Biochemist: The target is a DUF1801 domain-containing protein, with this sequence: MRTSKGVNILNCQQISLDNDRRCITLPNRVELDSFLDKFTPELAKSTRGVLKAMRKLCPGAIELVYDNYNALAIGFATGERVKDVWFSIAVFPKWASLFFFRTVPLADPEKLLKGAGRTTRHIVLKDGAGTLAEPAVRALIDQALEKAGRPFKFGGRGRIVIKSVSARQRPRRPPQKATSRRSRK

The starting minibinder is: QDLTDDIDDMLFLMSIFLADPDLSKEDKKEFLEYMLDFFKKNGDSMNDKQKKKFNSLFNYLKRELRKR

This is the structural model for those sequences.
Amino acid sequence: MRTSKGVNILNCQQISLDNDRRCITLPNRVELDSFLDKFTPELAKSTRGVLKAMRKLCPGAIELVYDNYNALAIGFATGERVKDVWFSIAVFPKWASLFFFRTVPLADPEKLLKGAGRTTRHIVLKDGAGTLAEPAVRALIDQALEKAGRPFKFGGRGRIVIKSVSARQRPRRPPQKATSRRSRK
Amino acid sequence: QDLTDDIDDMLFLMSIFLADPDLSKEDKKEFLEYMLDFFKKNGDSMNDKQKKKFNSLFNYLKRELRKR
Repeated sequence: MRTSKGVNILNCQQISLDNDRRCITLPNRVELDSFLDKFTPELAKSTRGVLKAMRKLCPGAIELVYDNYNALAIGFATGERVKDVWFSIAVFPKWASLFFFRTVPLADPEKLLKGAGRTTRHIVLKDGAGTLAEPAVRALIDQALEKAGRPFKFGGRGRIVIKSVSARQRPRRPPQKATSRRSRK
Repeated sequence: QDLTDDIDDMLFLMSIFLADPDLSKEDKKEFLEYMLDFFKKNGDSMNDKQKKKFNSLFNYLKRELRKR
């Protein structure tokens, strides 16, 4: 049988009574975990730590999950639409990055922000949650939250919404060791 | 169903895709084909801002494929 019966509103309410992850539906949490497990164990574990840290920075955020062709993207949002996303974690085969949306420009004296686009910047999370804890990175996050009007003030409950799963995905684990013709240039 | 939001979702994901510096030329070619199919299926439903965003991303990807 499909899992759709297990993810209805009644299951969410029932699970939220027993779950410290607020009102996160068990099937959606399991599905997000299955997406993370496609990556190396080290990156999957590091990313779980990053998501835990982001949930503290964005209390009550709705996590919009896109298991996309090139990356797994988890948007931290105030609603279920992409226009409501303020930050995203994107997990590529070799690393995870924090993305900033709609809050550019930010004062960035250490020049940590990357990106050539007009409205989007990102930071590679070299040490996972440790990178998020660096004072200069926290300052950028604080500026972005302030520009957004401190939108994450929800009492207690966030949820995970699986927005899409791409039918075609590049390998989530990088080729090991040497560069080969399989690496595609 | 709000088709405008679905299109915005996909343009958002395309922006994230193009930020990955480790994409191979083959990955970029496959993504170009995906973008063409996406436009074939959704182009008539895009508003002007969405078309401008799509074209900007599409043209960027084409330039990347010509150079590397």

Structural biologist: All the structures and outcomes we discuss are computed predictions, plausible but not confirmed by measurement.

Biochemist: What happens with glutamate in place of the binder's Asp22 and aspartate in place of its Lys25?

Structural biologist: That mutant is superior by the score and becomes the working design. In the loop after the first helix, Asp22 forms a salt bridge with target Lys94. The longer glutamate keeps it and also rests against Lys94 and neighboring Trp95. Position 25 has no lasting contact either way. Extra reach may help, but the swaps come together and the binder shifts position.

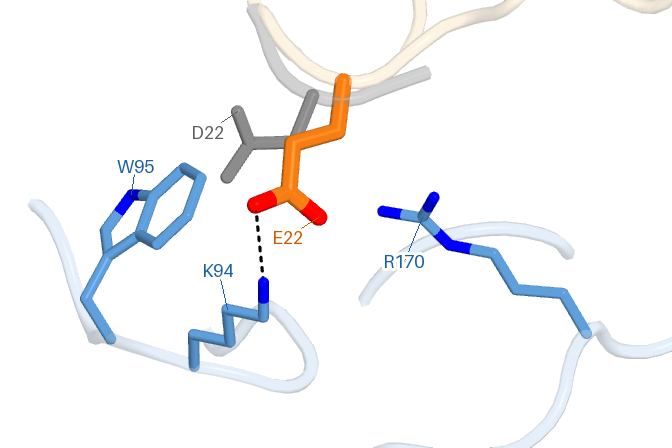
Glutamate in place of Asp22, near target Lys94, Trp95 and Arg170, with the old side chain gray, the new one orange and target residues blue. In every panel, a dashed line is a polar contact in that particular model; a bond that most other predictions lack is treated as absent in the text.

Biochemist: And leucine in place of Ile16?

Structural biologist: It is predicted to be deleterious, so isoleucine stays. From the first helix, Ile16 touches target Ala90 and Phe99, whereas leucine reaches only Phe99. The two are the same size, so shape probably matters here.

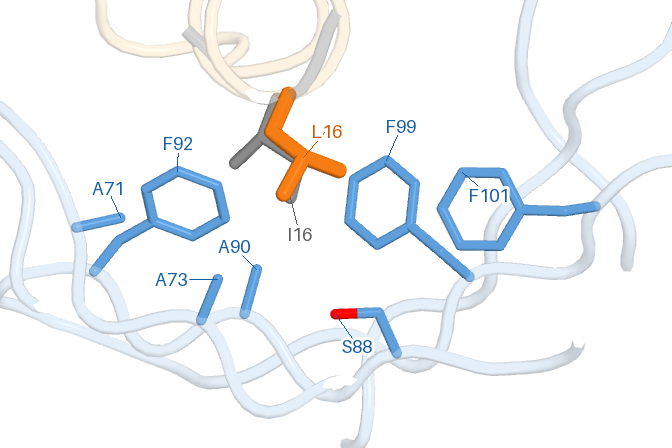
Leucine in place of Ile16, with target residues including Ala90, Phe92 and Phe99.

Biochemist: What about tyrosine in place of Glu30?

Structural biologist: This swap is predicted to be beneficial and is kept. Glu30, in the second helix, has no steady partner, while tyrosine lies against target Tyr69 and Arg168. Its ring plausibly suits both an aromatic neighbor and arginine's flat charged group. The binder also shifts, rearranging contacts along its first helix.

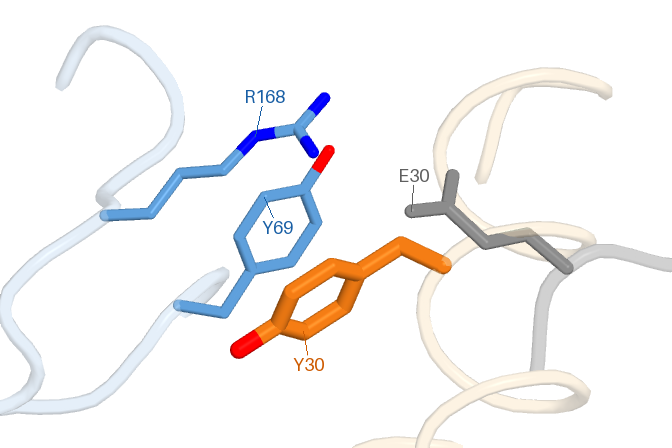
Tyrosine in place of Glu30, beside target Tyr69 and Arg168.

Biochemist: How about glutamine in place of Phe31, with asparagine in place of Tyr34?

Structural biologist: By the score this mutant is superior, and both second-helix swaps carry forward. Glutamine gives up Phe31's contacts with target Tyr69 and Asn70, and neither residue at 34 engages the target steadily. Among mixed changes elsewhere, binder Ile16 gains target Phe92 and binder Phe17 gains Tyr69. The contacts don't clearly explain the improvement.

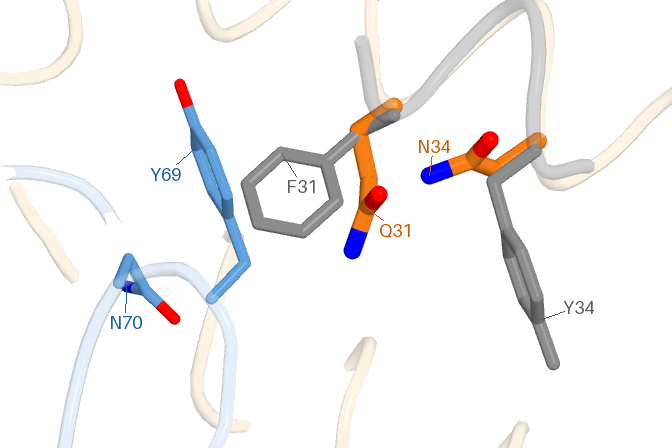
Glutamine in place of Phe31 and asparagine in place of Tyr34, with target Tyr69 and Asn70.

Biochemist: Suppose we have leucine in place of Asp9 and aspartate in place of Glu22?

Structural biologist: That is far inferior by the score, and neither is kept. In the first helix, leucine touches target Tyr66 and Val82 but cannot make Asp9's hydrogen bond to Tyr66. Shortening residue 22 leaves only its salt bridge to target Lys94. Either loss could contribute.

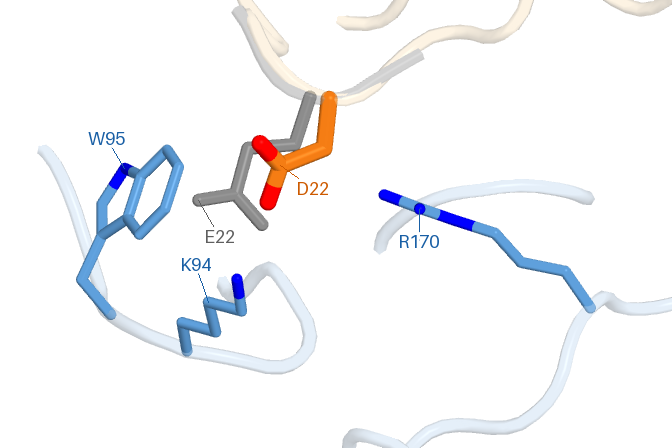
Aspartate in place of Glu22, near target Lys94, Trp95 and Arg170.

Biochemist: What does glutamate in place of Tyr30 do now?

Structural biologist: It is predicted to be deleterious, so the working design keeps tyrosine. Glutamate forms a salt bridge with target Arg168, which apparently doesn't compensate for losing the ring's packing against that arginine and target Tyr69.

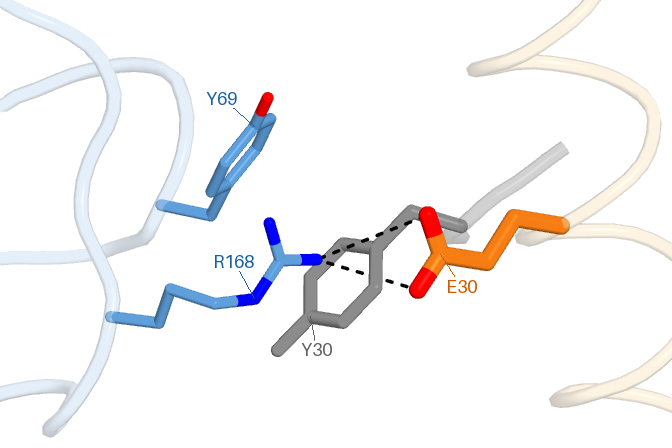
Glutamate in place of Tyr30, beside target Tyr69 and Arg168.

Biochemist: And alanine in place of Asp27?

Structural biologist: The mutant is inferior by the score and is dropped. Asp27, in the second helix, sits against target Tyr69 and hydrogen-bonds to it. Alanine only grazes that area, and first-helix contacts rearrange too. The site seems to need a longer, polar side chain.

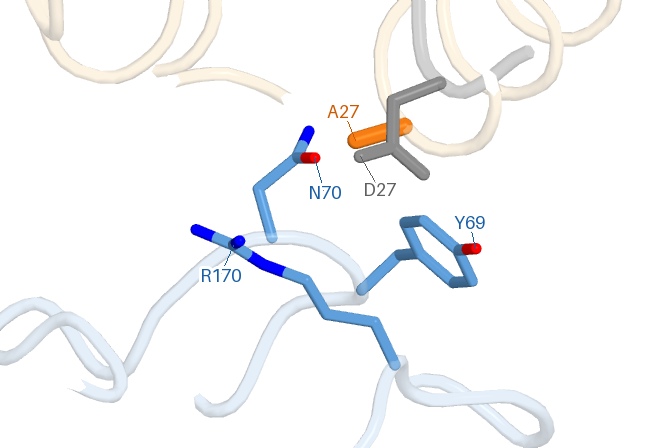
Alanine in place of Asp27, with target Tyr69, Asn70 and Arg170.

Biochemist: What of histidine in place of Gln1, plus leucine in place of Phe12?

Structural biologist: Together they are predicted to be strongly deleterious, so both are discarded. Phe12 extends from the first helix to target Tyr66, Val82, Ser88 and Phe101; leucine retains only Val82 and Phe101. Position 1 has no stable contact either way, making poorer filling of this largely hydrophobic patch the likelier cause, though it isn't isolated.

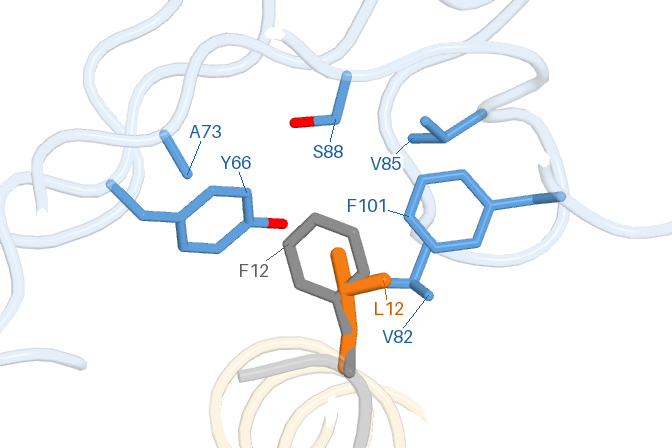
Leucine in place of Phe12, among target residues including Tyr66, Val82, Ser88 and Phe101.

Biochemist: How do valine in place of Ile16 and glutamate in place of Tyr30 fare?

Structural biologist: This pair is far inferior by the score, and the working design stands. Valine keeps target Phe92 but loses Phe99, while glutamate again trades ring packing for a salt bridge to target Arg168. The setback exceeds that of glutamate alone, suggesting that the smaller valine adds its own cost.

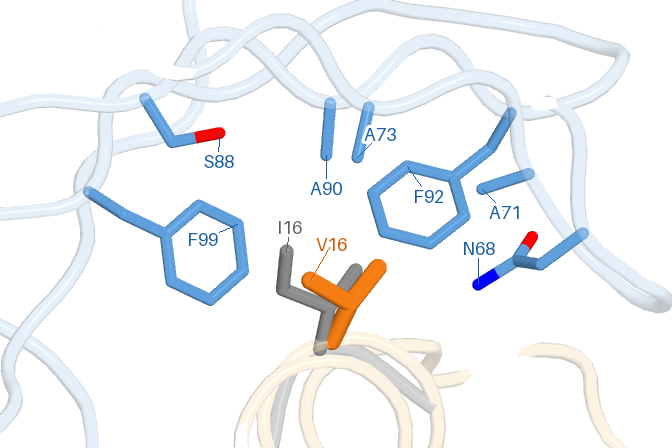
Valine in place of Ile16, with target residues including Ala90, Phe92 and Phe99.

Biochemist: And tyrosine in place of Ala19?

Structural biologist: It is predicted to be strongly deleterious, so alanine remains. At the end of the first helix, Ala19 nestles against target Phe99 and His122. Tyrosine keeps only His122, and, among other changes, binder Asp20 loses its hydrogen bond to target Asn70. The ring is probably too bulky here.

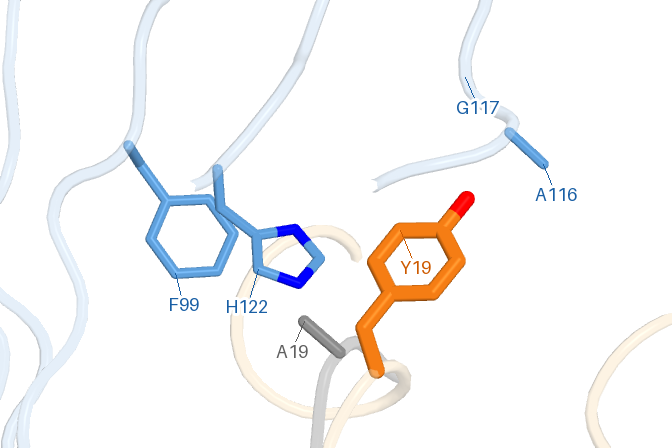
Tyrosine in place of Ala19, near target Phe99, Ala116, Gly117 and His122.

Biochemist: What about threonine in place of Ser15?

Structural biologist: That is superior by the score and joins the working design. Serine, in the first helix, only brushes target Phe99 and Thr120. Threonine settles against Thr120, presumably because its extra methyl group fills a small gap.

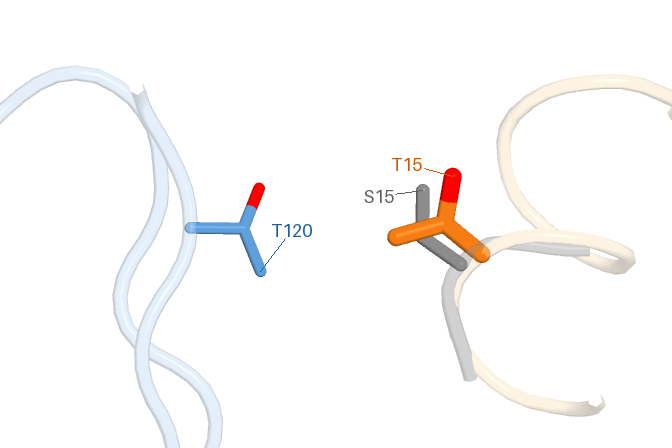
Threonine in place of Ser15, beside target Thr120.

Biochemist: What follows from serine in place of Asp2 and glutamate in place of Asp27?

Structural biologist: They are predicted to be about neutral and aren't adopted. Position 2 has no regular partner before or after. Like Asp27 in the working design, glutamate hydrogen-bonds to target Tyr69 and pairs with target Arg170, so either acid seems to serve. Elsewhere, contacts are both gained and lost.

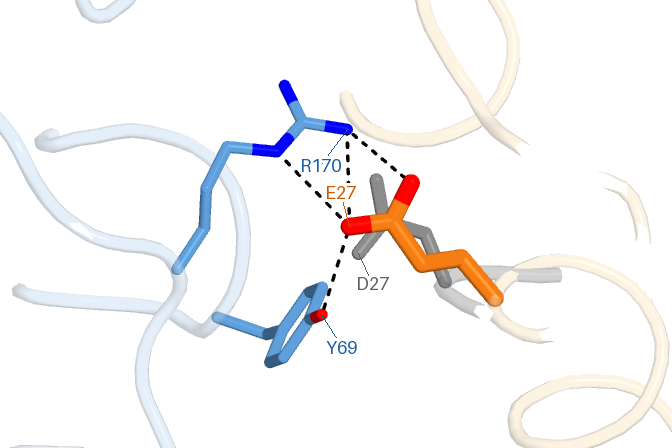
Glutamate in place of Asp27, with target Tyr69 and Arg170.

Biochemist: And arginine in place of Lys41, with valine in place of Ser56?

Structural biologist: The mutant is roughly equivalent by the score, so the working design is unchanged. These positions, in the second and third helices, make no persistent target contact in either version, which may explain the indifference.

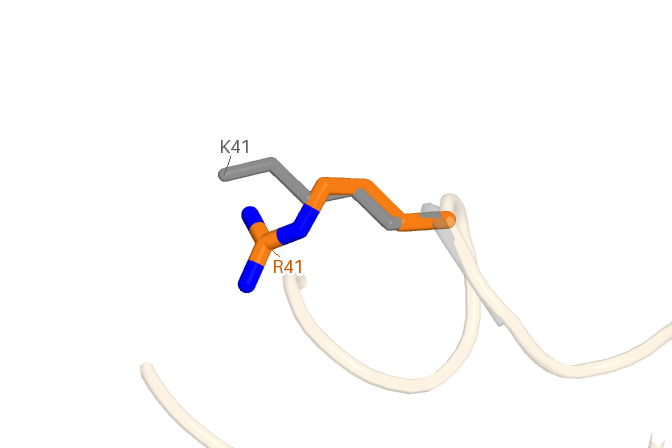
Arginine in place of Lys41, with no target residue near enough to draw.

Biochemist: How about glutamate in place of both Tyr30 and Lys53?

Structural biologist: That is inferior by the score and is set aside. Position 53, in the third helix, previously lacked a steady partner and now forms a salt bridge with target Arg118. Glu30 forms one with target Arg168, and the binder shifts. Losing the tyrosine's packing may again outweigh the new charge pairs.

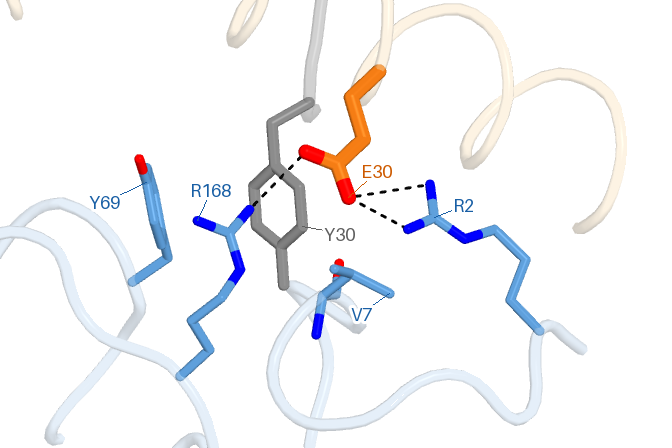
Glutamate in place of Tyr30, with target Arg2, Val7, Tyr69 and Arg168.

Biochemist: And methionine in place of Asp8, with leucine in place of Tyr30?

Structural biologist: The combination is predicted to be deleterious, and neither is retained. Residue 8, in the first helix, touches target Val82 either way. Leucine keeps target Tyr69 but loses Arg168. That fits the idea that position 30 should engage both, although methionine may contribute.

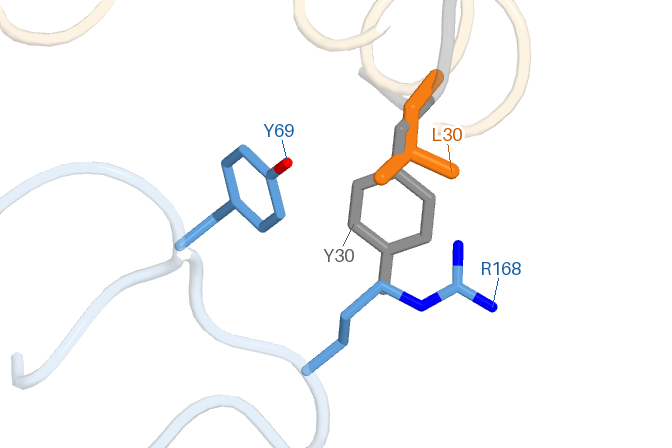
Leucine in place of Tyr30, beside target Tyr69 and Arg168.

Biochemist: Which design comes out best overall?

Structural biologist: The one carrying Thr15, Glu22, Asp25, Tyr30, Gln31 and Asn34. It is far superior to the start by the score, and its interface is confidently predicted. Its sequence is: QDLTDDIDDMLFLMTIFLADPELSDEDKKYQLENMLDFFKKNGDSMNDKQKKKFNSLFNYLKRELRKR

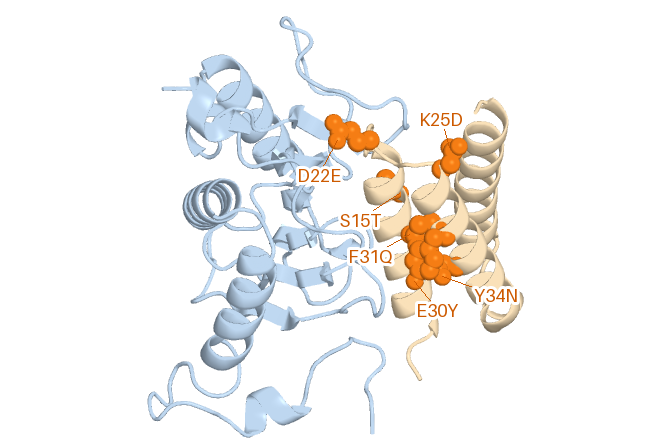
The whole final complex, with the target pale blue, the binder pale orange and side chains that differ from the start as orange spheres.

Biochemist: So what does this target want from a binder?

Structural biologist: The predictions favor a closely fitted hydrophobic face on the first helix: an aromatic Phe12 against target Tyr66, Val82 and Phe101, Ile16 against target Phe92 and Phe99, threonine at 15 and a small residue at 19. Binder Leu13 and Phe17 extend that face, though neither is varied here.

Around it, they favor acids with polar or basic target partners: Asp9 with Tyr66, Glu22 with Lys94, and either acid at 27 with Tyr69 and Arg170. The binder's unvaried Asp5, Asp20 and Glu26 add salt bridges. At 30, they favor tyrosine spanning target Tyr69 and Arg168.

They argue against leucine or valine at 16, a bulky ring at 19, alanine at 27 and glutamate at 30, despite its salt bridge. Leucine at 9, 12 or 30 also looks best avoided, though that evidence comes only from paired swaps.